Design review of a minibinder against a Mesorhizobium CdiI protein

The starting design was a helical minibinder of 69 residues with no reliably defined position on its target, a CdiI immunity protein domain-containing protein from Mesorhizobium.

Target sequence: MSNRPDNQRRMDAVKRLVMLENGSPSVFIERLSEFEWEYNGDPYVLSRSDVSNILIRYLDGKLRAEELEEWADAIELREDIRYEDESESWISDVIFTLASSALNGPITQDLVEGFLKSLDKGLN

Starting binder sequence: QTYEERRERDEGKAEELQAQYRALVREIRASGENAAARKAEARRFYEERYEWYKIAIEYYETEERLAQQ

Folding the sequences together gives this model.
């Protein structure tokens, strides 16, 4: 059973995974493994900005395709992460597509540019 | 069946597997129940089967190419 200090530590670790600041996905995934799968606090709300920032870092050459896939796979279906309502469909499509290149095809610059273009069209 | 016909059939099967996995992931997310465990099992199941079709498709592509020589 988690207590409030463990919930805060867990949320901090979740935010670090989402932001990928100064580390690879595997580092942040390992830190998250110390927490029980069950979560009883308020989830982190993954925003379109959170996702688009990571996509832009890939296009800028600051993330490899493998890191982008690992990031998306770690996030998909986590009980402590929810997708923001306004962009849920777009976020879900991006995360699903990136999370398993074995099923969804290779991650490429064209794929990622397409996601960012579709977000712009959805915003009008 | 020709190699081209076999390839096209298996490409359709691979597409069906992707669609099934996508639908299951959506269901798991919507329910929330045991999501991590259900995702891991579903991913293992679909990735193994998708890999089988990928291998078959590549084999048929090779045979099609050789027949054109």
């Amino acid at each position: 059973m988690s207590n409030r200090p463990d919930n805060q530590r867990r949320m901090d670790a979740v935010k670090r995974l989402v932001m990928l600041e100064n580390g690879s996905p595997s580092v942040f995934i390992e830190r998250l493994s110390e927490f029980e799968w069950e979560y009883n606090g308020d989830p982190y709300v993954l925003s379109r900005s959170d996702v688009s920032n990571i996509l832009i870092r890939y296009l800028d050459g600051k993330l490899r395709a493998e890191e982008l896939e690992e990031w998306a796979d770690a996030i998909e279906l986590r009980e402590d992460i929810r997708y923001e309502d306004e962009s849920e469909s777009w976020i879900s499509d991006v995360i699903f597509t990136l999370a398993s290149s074995a099923l969804n095809g290779p991650i490429t610059q064209d794929l990622v540019e397409g996601f960012l273009k579709s977000l712009d069209k959805g915003l009008n | 069946q020709t190699y081209e016909e076999r390839r096209e059939r298996d490409e359709g099967k691979a597409e069906e597997l992707q669609a099934q996995y996508r639908a299951l992931v959506r269901e798991i997310r919507a329910s929330g129940e045991n999501a991590a465990a259900r995702k891991a099992e579903a991913r293992r199941f679909y990735e193994e089967r998708y890999e089988w079709y990928k291998i078959a498709i590549e084999y048929y592509e090779t045979e099609e190419r050789l027949a054109q020589q």

All structures and effects were computed, not measured, with each outcome drawn from a comparison of predicted interfaces. Each round altered the incumbent, the best binder up to that point, and was judged against it.

Round 1 changed R to P at position 29 and E to D at position 47, and was predicted to weaken binding. Neither design could be placed with confidence, so contacts offered no explanation. Both positions lay in helices, which proline tends to break and aspartate supports poorly, so either change could have contributed. The starting design stayed.

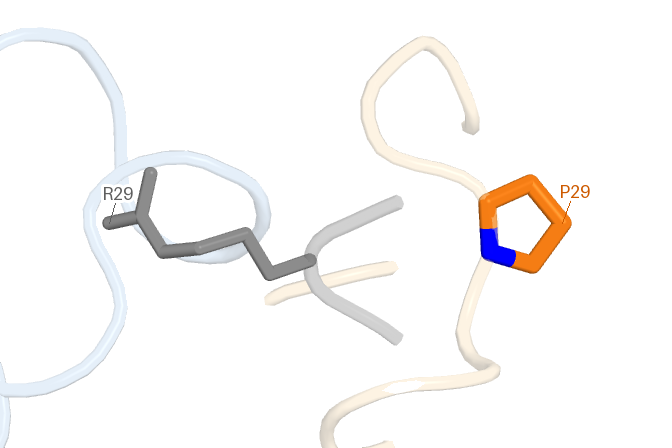
R to P at position 29, with the old binder laid onto the new pose, the old side chain gray and the new one orange; target residues, otherwise blue, were too distant to draw. Dashes in these pictures mark polar contacts in a single prediction; the description keeps to bonds found in a majority of the models.

Round 2 changed A to K at position 36 and R to K at position 43. The pair was predicted to strengthen binding and was carried forward. A defined pose emerged in which, on the binder's second helix, K36 lay against target W37. Binder K43 formed a salt bridge with target D73, hydrogen-bonded to the backbone of A99 and touched S100. Lysine's greasy stem and charged tip plausibly suited these surroundings, but neither change was tested alone.

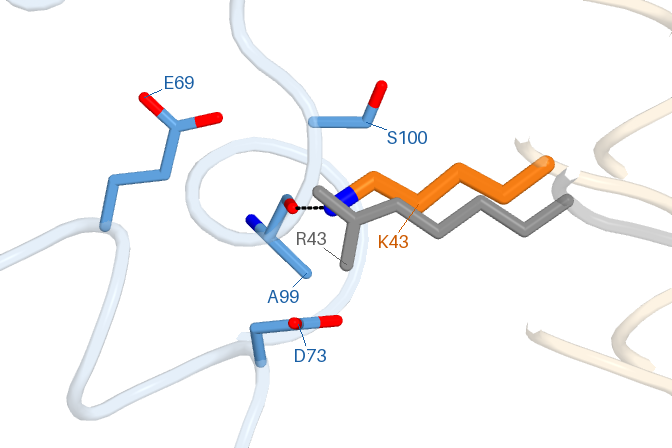
R to K at position 43, with target E69, D73, A99 and S100.

In round 3, R to V at position 22 and Y to F at position 50 were predicted to weaken binding, and both were dropped. Binder R22 had paired with target D93 and leaned on F96, while binder Y50 had met target A102 and L103. The variant's placement became uncertain. Losing the salt bridge was a likely cause, though the missing tyrosine hydroxyl could not be excluded.

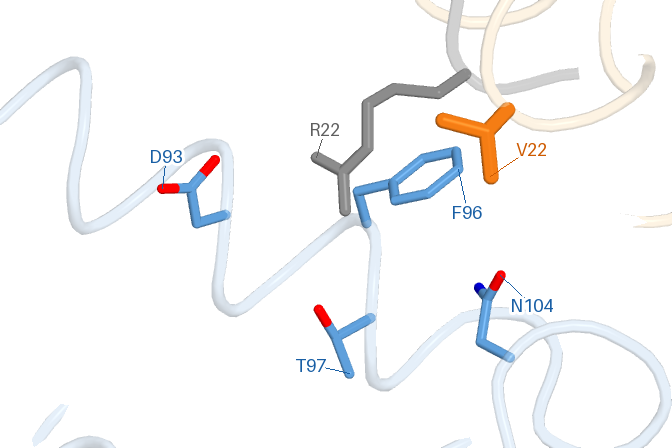
R to V at position 22, with target D93, F96, T97 and N104.

Round 4, R to K at position 29, left predicted binding about the same, and the incumbent stood. On the binder's first helix, lysine kept arginine's contact with target L77 and its salt bridge with E88, but no longer reached Y83. That last contact apparently mattered little.

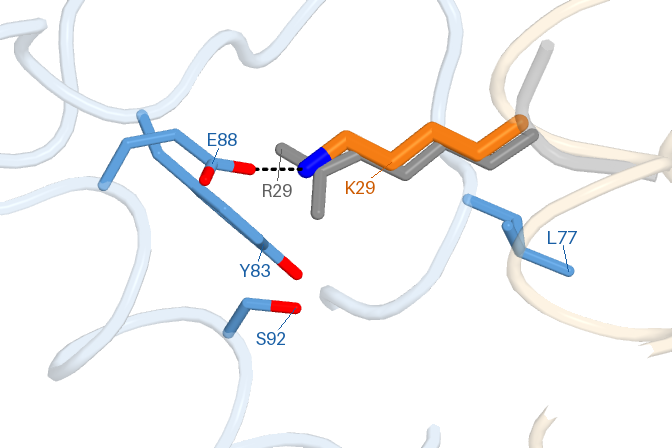
R to K at position 29, with target L77, Y83, E88 and S92.

Round 5 changed Y to A at position 50 and was predicted to strengthen binding greatly, making this the incumbent. On the second helix, alanine still touched target L103 but gave up A102. Binder Q18 traded its packing and backbone hydrogen bond with target L103 for a hydrogen bond to N104. Binder L17 also reached target L103, and binder K43 settled against target D73. These shifts suggested that removing the bulky ring let both helices seat better.

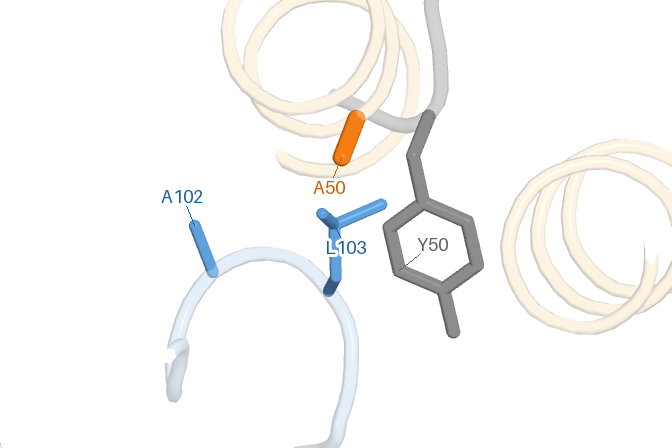
Y to A at position 50, with target A102 and L103.

Round 6, G to A at position 12, made no appreciable difference to predicted binding and was not kept. Alanine generally favors a helix, but neither residue at this first-helix site engaged the target consistently. Binder R29 lost a hydrogen bond to target S92 at no evident cost.

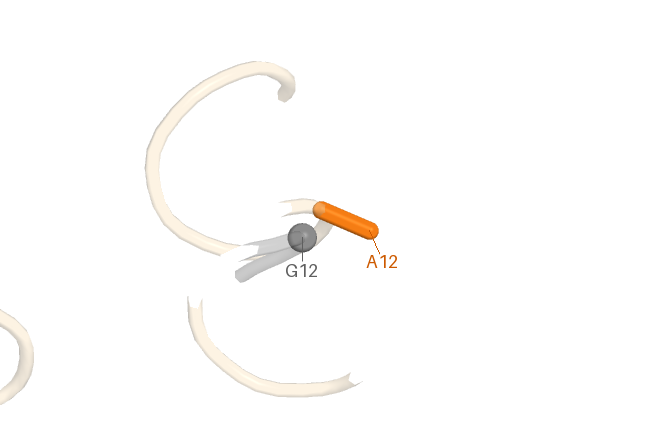
G to A at position 12, with no target residue near enough to draw.

Round 7 combined R to F at position 22 with E to S at position 47. Binding was predicted to weaken sharply, and the incumbent remained. The variant had no dependable pose. Phenylalanine could not reproduce binder R22's salt bridge with target D93. Binder E47, though near the like charge of target E69, had hydrogen-bonded to S100 and rested on A102 and L103, contacts that serine may have been too short to keep. Either loss could have been responsible.

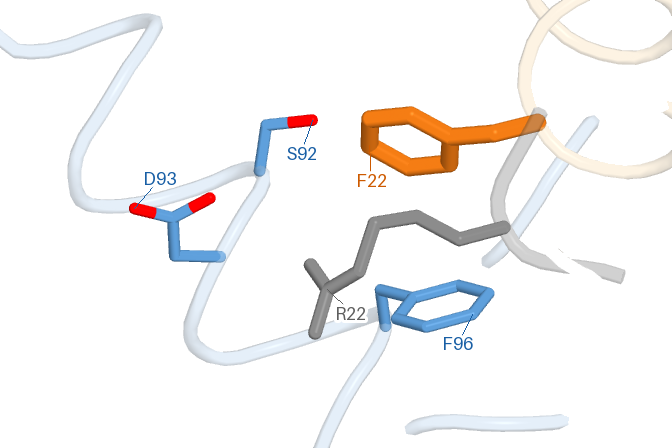
R to F at position 22, with target S92, D93 and F96.

Round 8 changed V to L at position 25, which was predicted to strengthen binding and was adopted. Valine had reached from the first helix to target L77 and F96. Leucine kept both and added E76, probably filling this largely hydrophobic patch better. Binder Q18 gained contact with target F96, and binder R22 a hydrogen bond to target S92. Meanwhile binder L17 left target L103, and binder R29 lost its polar links to target E88 and S92.

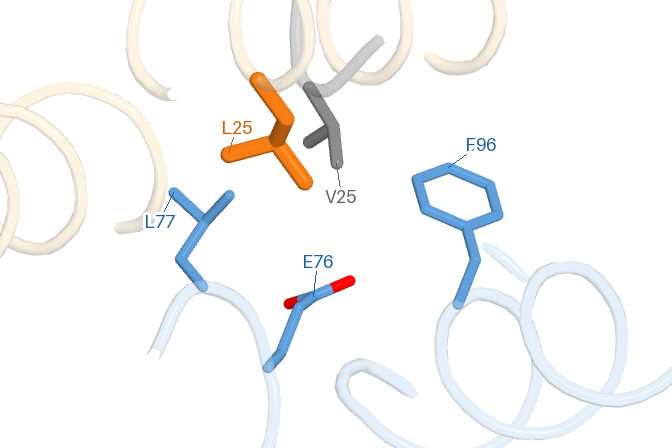
V to L at position 25, with target E76, L77 and F96.

In round 9, G to L at position 32 was predicted to weaken binding severely and was discarded. The loop glycine had only grazed target E79, yet with leucine the binder could no longer be placed reliably. So faint a contact hardly explained this. Glycine may have allowed a turn between the helices that leucine could not adopt, or there may have been no room for a side chain.

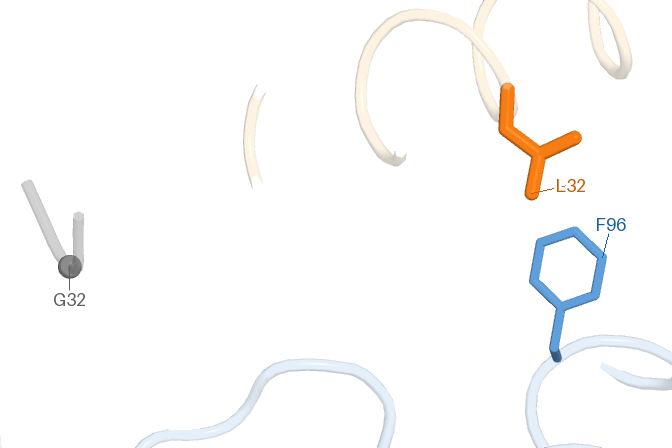
G to L at position 32, with the variant laid onto the earlier design's pose and target F96 drawn.

Round 10 changed K to Q at position 54, with essentially no effect on predicted binding. Neither residue at this second-helix site made lasting contact with the target, so the charge appeared dispensable. The incumbent was retained.

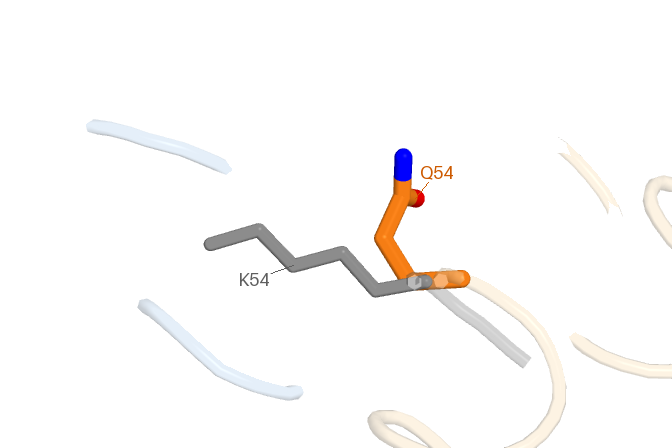
K to Q at position 54, with no target residue within drawing distance.

Round 11 paired Q to P at position 1 with R to K at position 29. Predicted binding held level, and neither was adopted. The binder's first residue had no regular target partner in either form, and lysine at 29 lay against target L77 as arginine had.

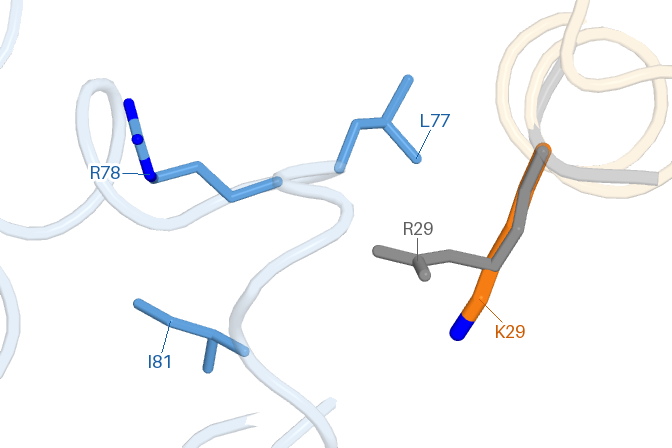
R to K at position 29, with target L77, R78 and I81.

In round 12, L to I at position 24 and A to E at position 37 left predicted binding much as it was. These sites, one on each binder helix, formed no persistent target contacts before or after. The incumbent stayed.

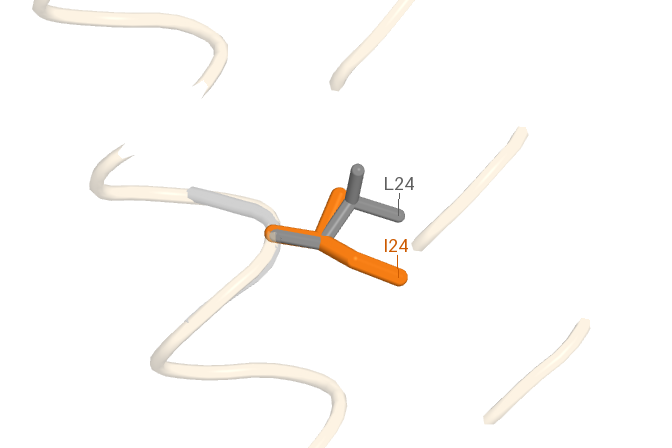
L to I at position 24, with no target residue close enough to show.

Round 13 tried R to K at position 29 alone, and predicted binding again scarcely moved. Either side chain touched target L77, suggesting that a long stem served there without arginine's particular tip. Arginine stayed.

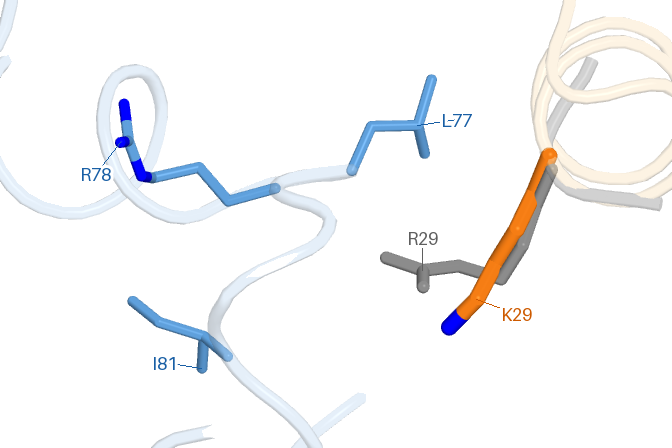
R to K at position 29, shown beside target L77, R78 and I81.

Round 14, A to V at position 14, was predicted to bind about as well as the incumbent and was set aside. From the first helix, valine brushed target L103, which alanine had not steadily reached. Binder Q18 shifted its packing from target F96 and N104 to L103 and hydrogen-bonded to that residue's backbone, while binder Y46 lost touch with target L103. The gains and losses seemed to cancel.

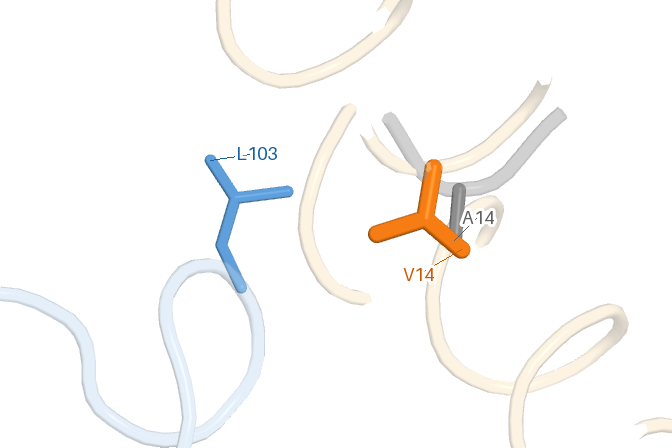
A to V at position 14, with target L103.

Round 15 changed R to F at position 22 and L to K at position 25. Together they were predicted to weaken binding greatly, and were rejected. No clear pose remained. Phenylalanine lacked the means to keep binder R22's polar bonds with target S92 and D93, while lysine brought a charge where leucine had nestled against target E76, L77 and F96. The two effects could not be separated.

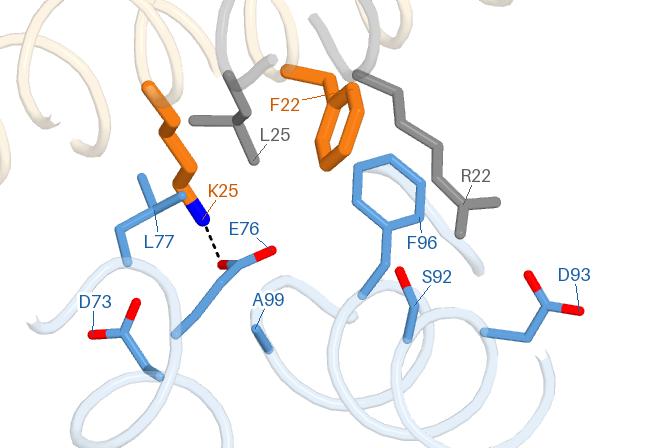
R to F at position 22 and L to K at position 25, with target residues including E76, L77, S92, D93 and F96.

Round 16, Y to I at position 21 with E to V at position 47, was predicted to weaken binding steeply, leaving the incumbent in place. Binder Y21 had spanned target F96 and L103, and binder E47 had bonded to target S100 while touching A102 and L103. The variant's placement was unresolved. Shorter, beta-branched residues may have lost that reach or destabilized the helices, though neither change was isolated.

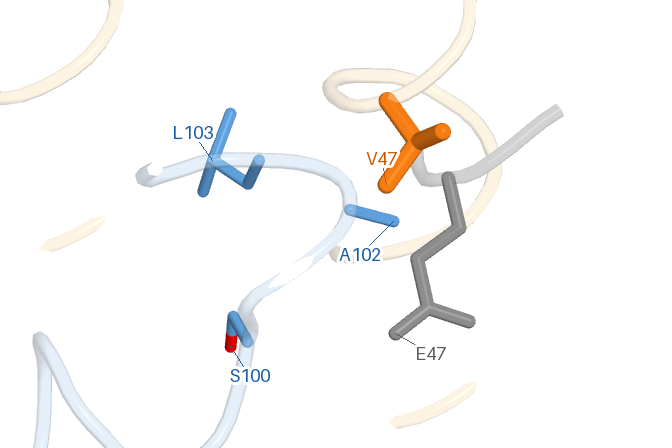
E to V at position 47, with target S100, A102 and L103.

The best design overall came from round 8. It carried A to K at position 36, R to K at position 43, Y to A at position 50 and V to L at position 25. Its interface was confidently modelled, and it was predicted to bind far more strongly than the start.

Final binder sequence: QTYEERRERDEGKAEELQAQYRALLREIRASGENAKARKAEAKRFYEERAEWYKIAIEYYETEERLAQQ

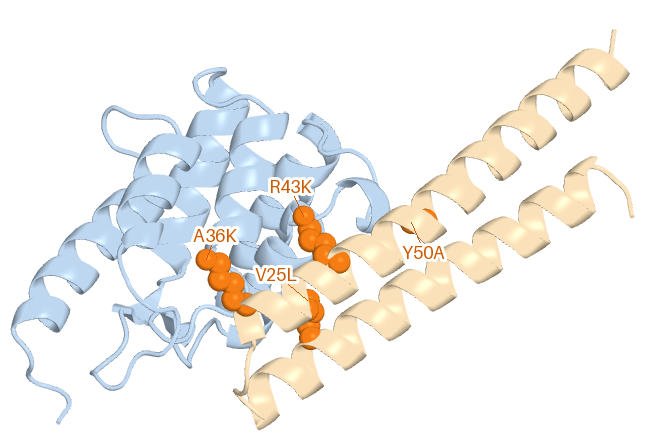
The whole final complex, with the target pale blue, the binder pale orange and side chains that differ from the start as orange spheres.

The predictions favored a binder that covered target L77, F96 and L103 and offered positive charges to the acids nearby. On the binder's first helix, that meant an aromatic Y21, leucine over valine at 25, and I28 and either arginine or lysine at 29 against target L77. Binder Q18 supplied an amide for target N104, and binder R22 a long, charged partner for target S92 and D93. On the second helix, lysines at 36, 39 and 43 met target W37, the D73 and E76 pair, and D73, respectively. Binder Y46, E47 and a small A50 bordered target L103, with E47 also bonding to target S100. Binder positions 18, 28, 39 and 46 were never varied, so their roles rested on modelled contacts alone.

The predictions disfavored tyrosine at binder position 50 and leucine in place of the loop glycine at 32. They also went against every design that replaced binder Y21, R22 or E47 or put lysine at 25, although those changes only came in pairs. Changes at binder positions without steady target contact brought no predicted benefit.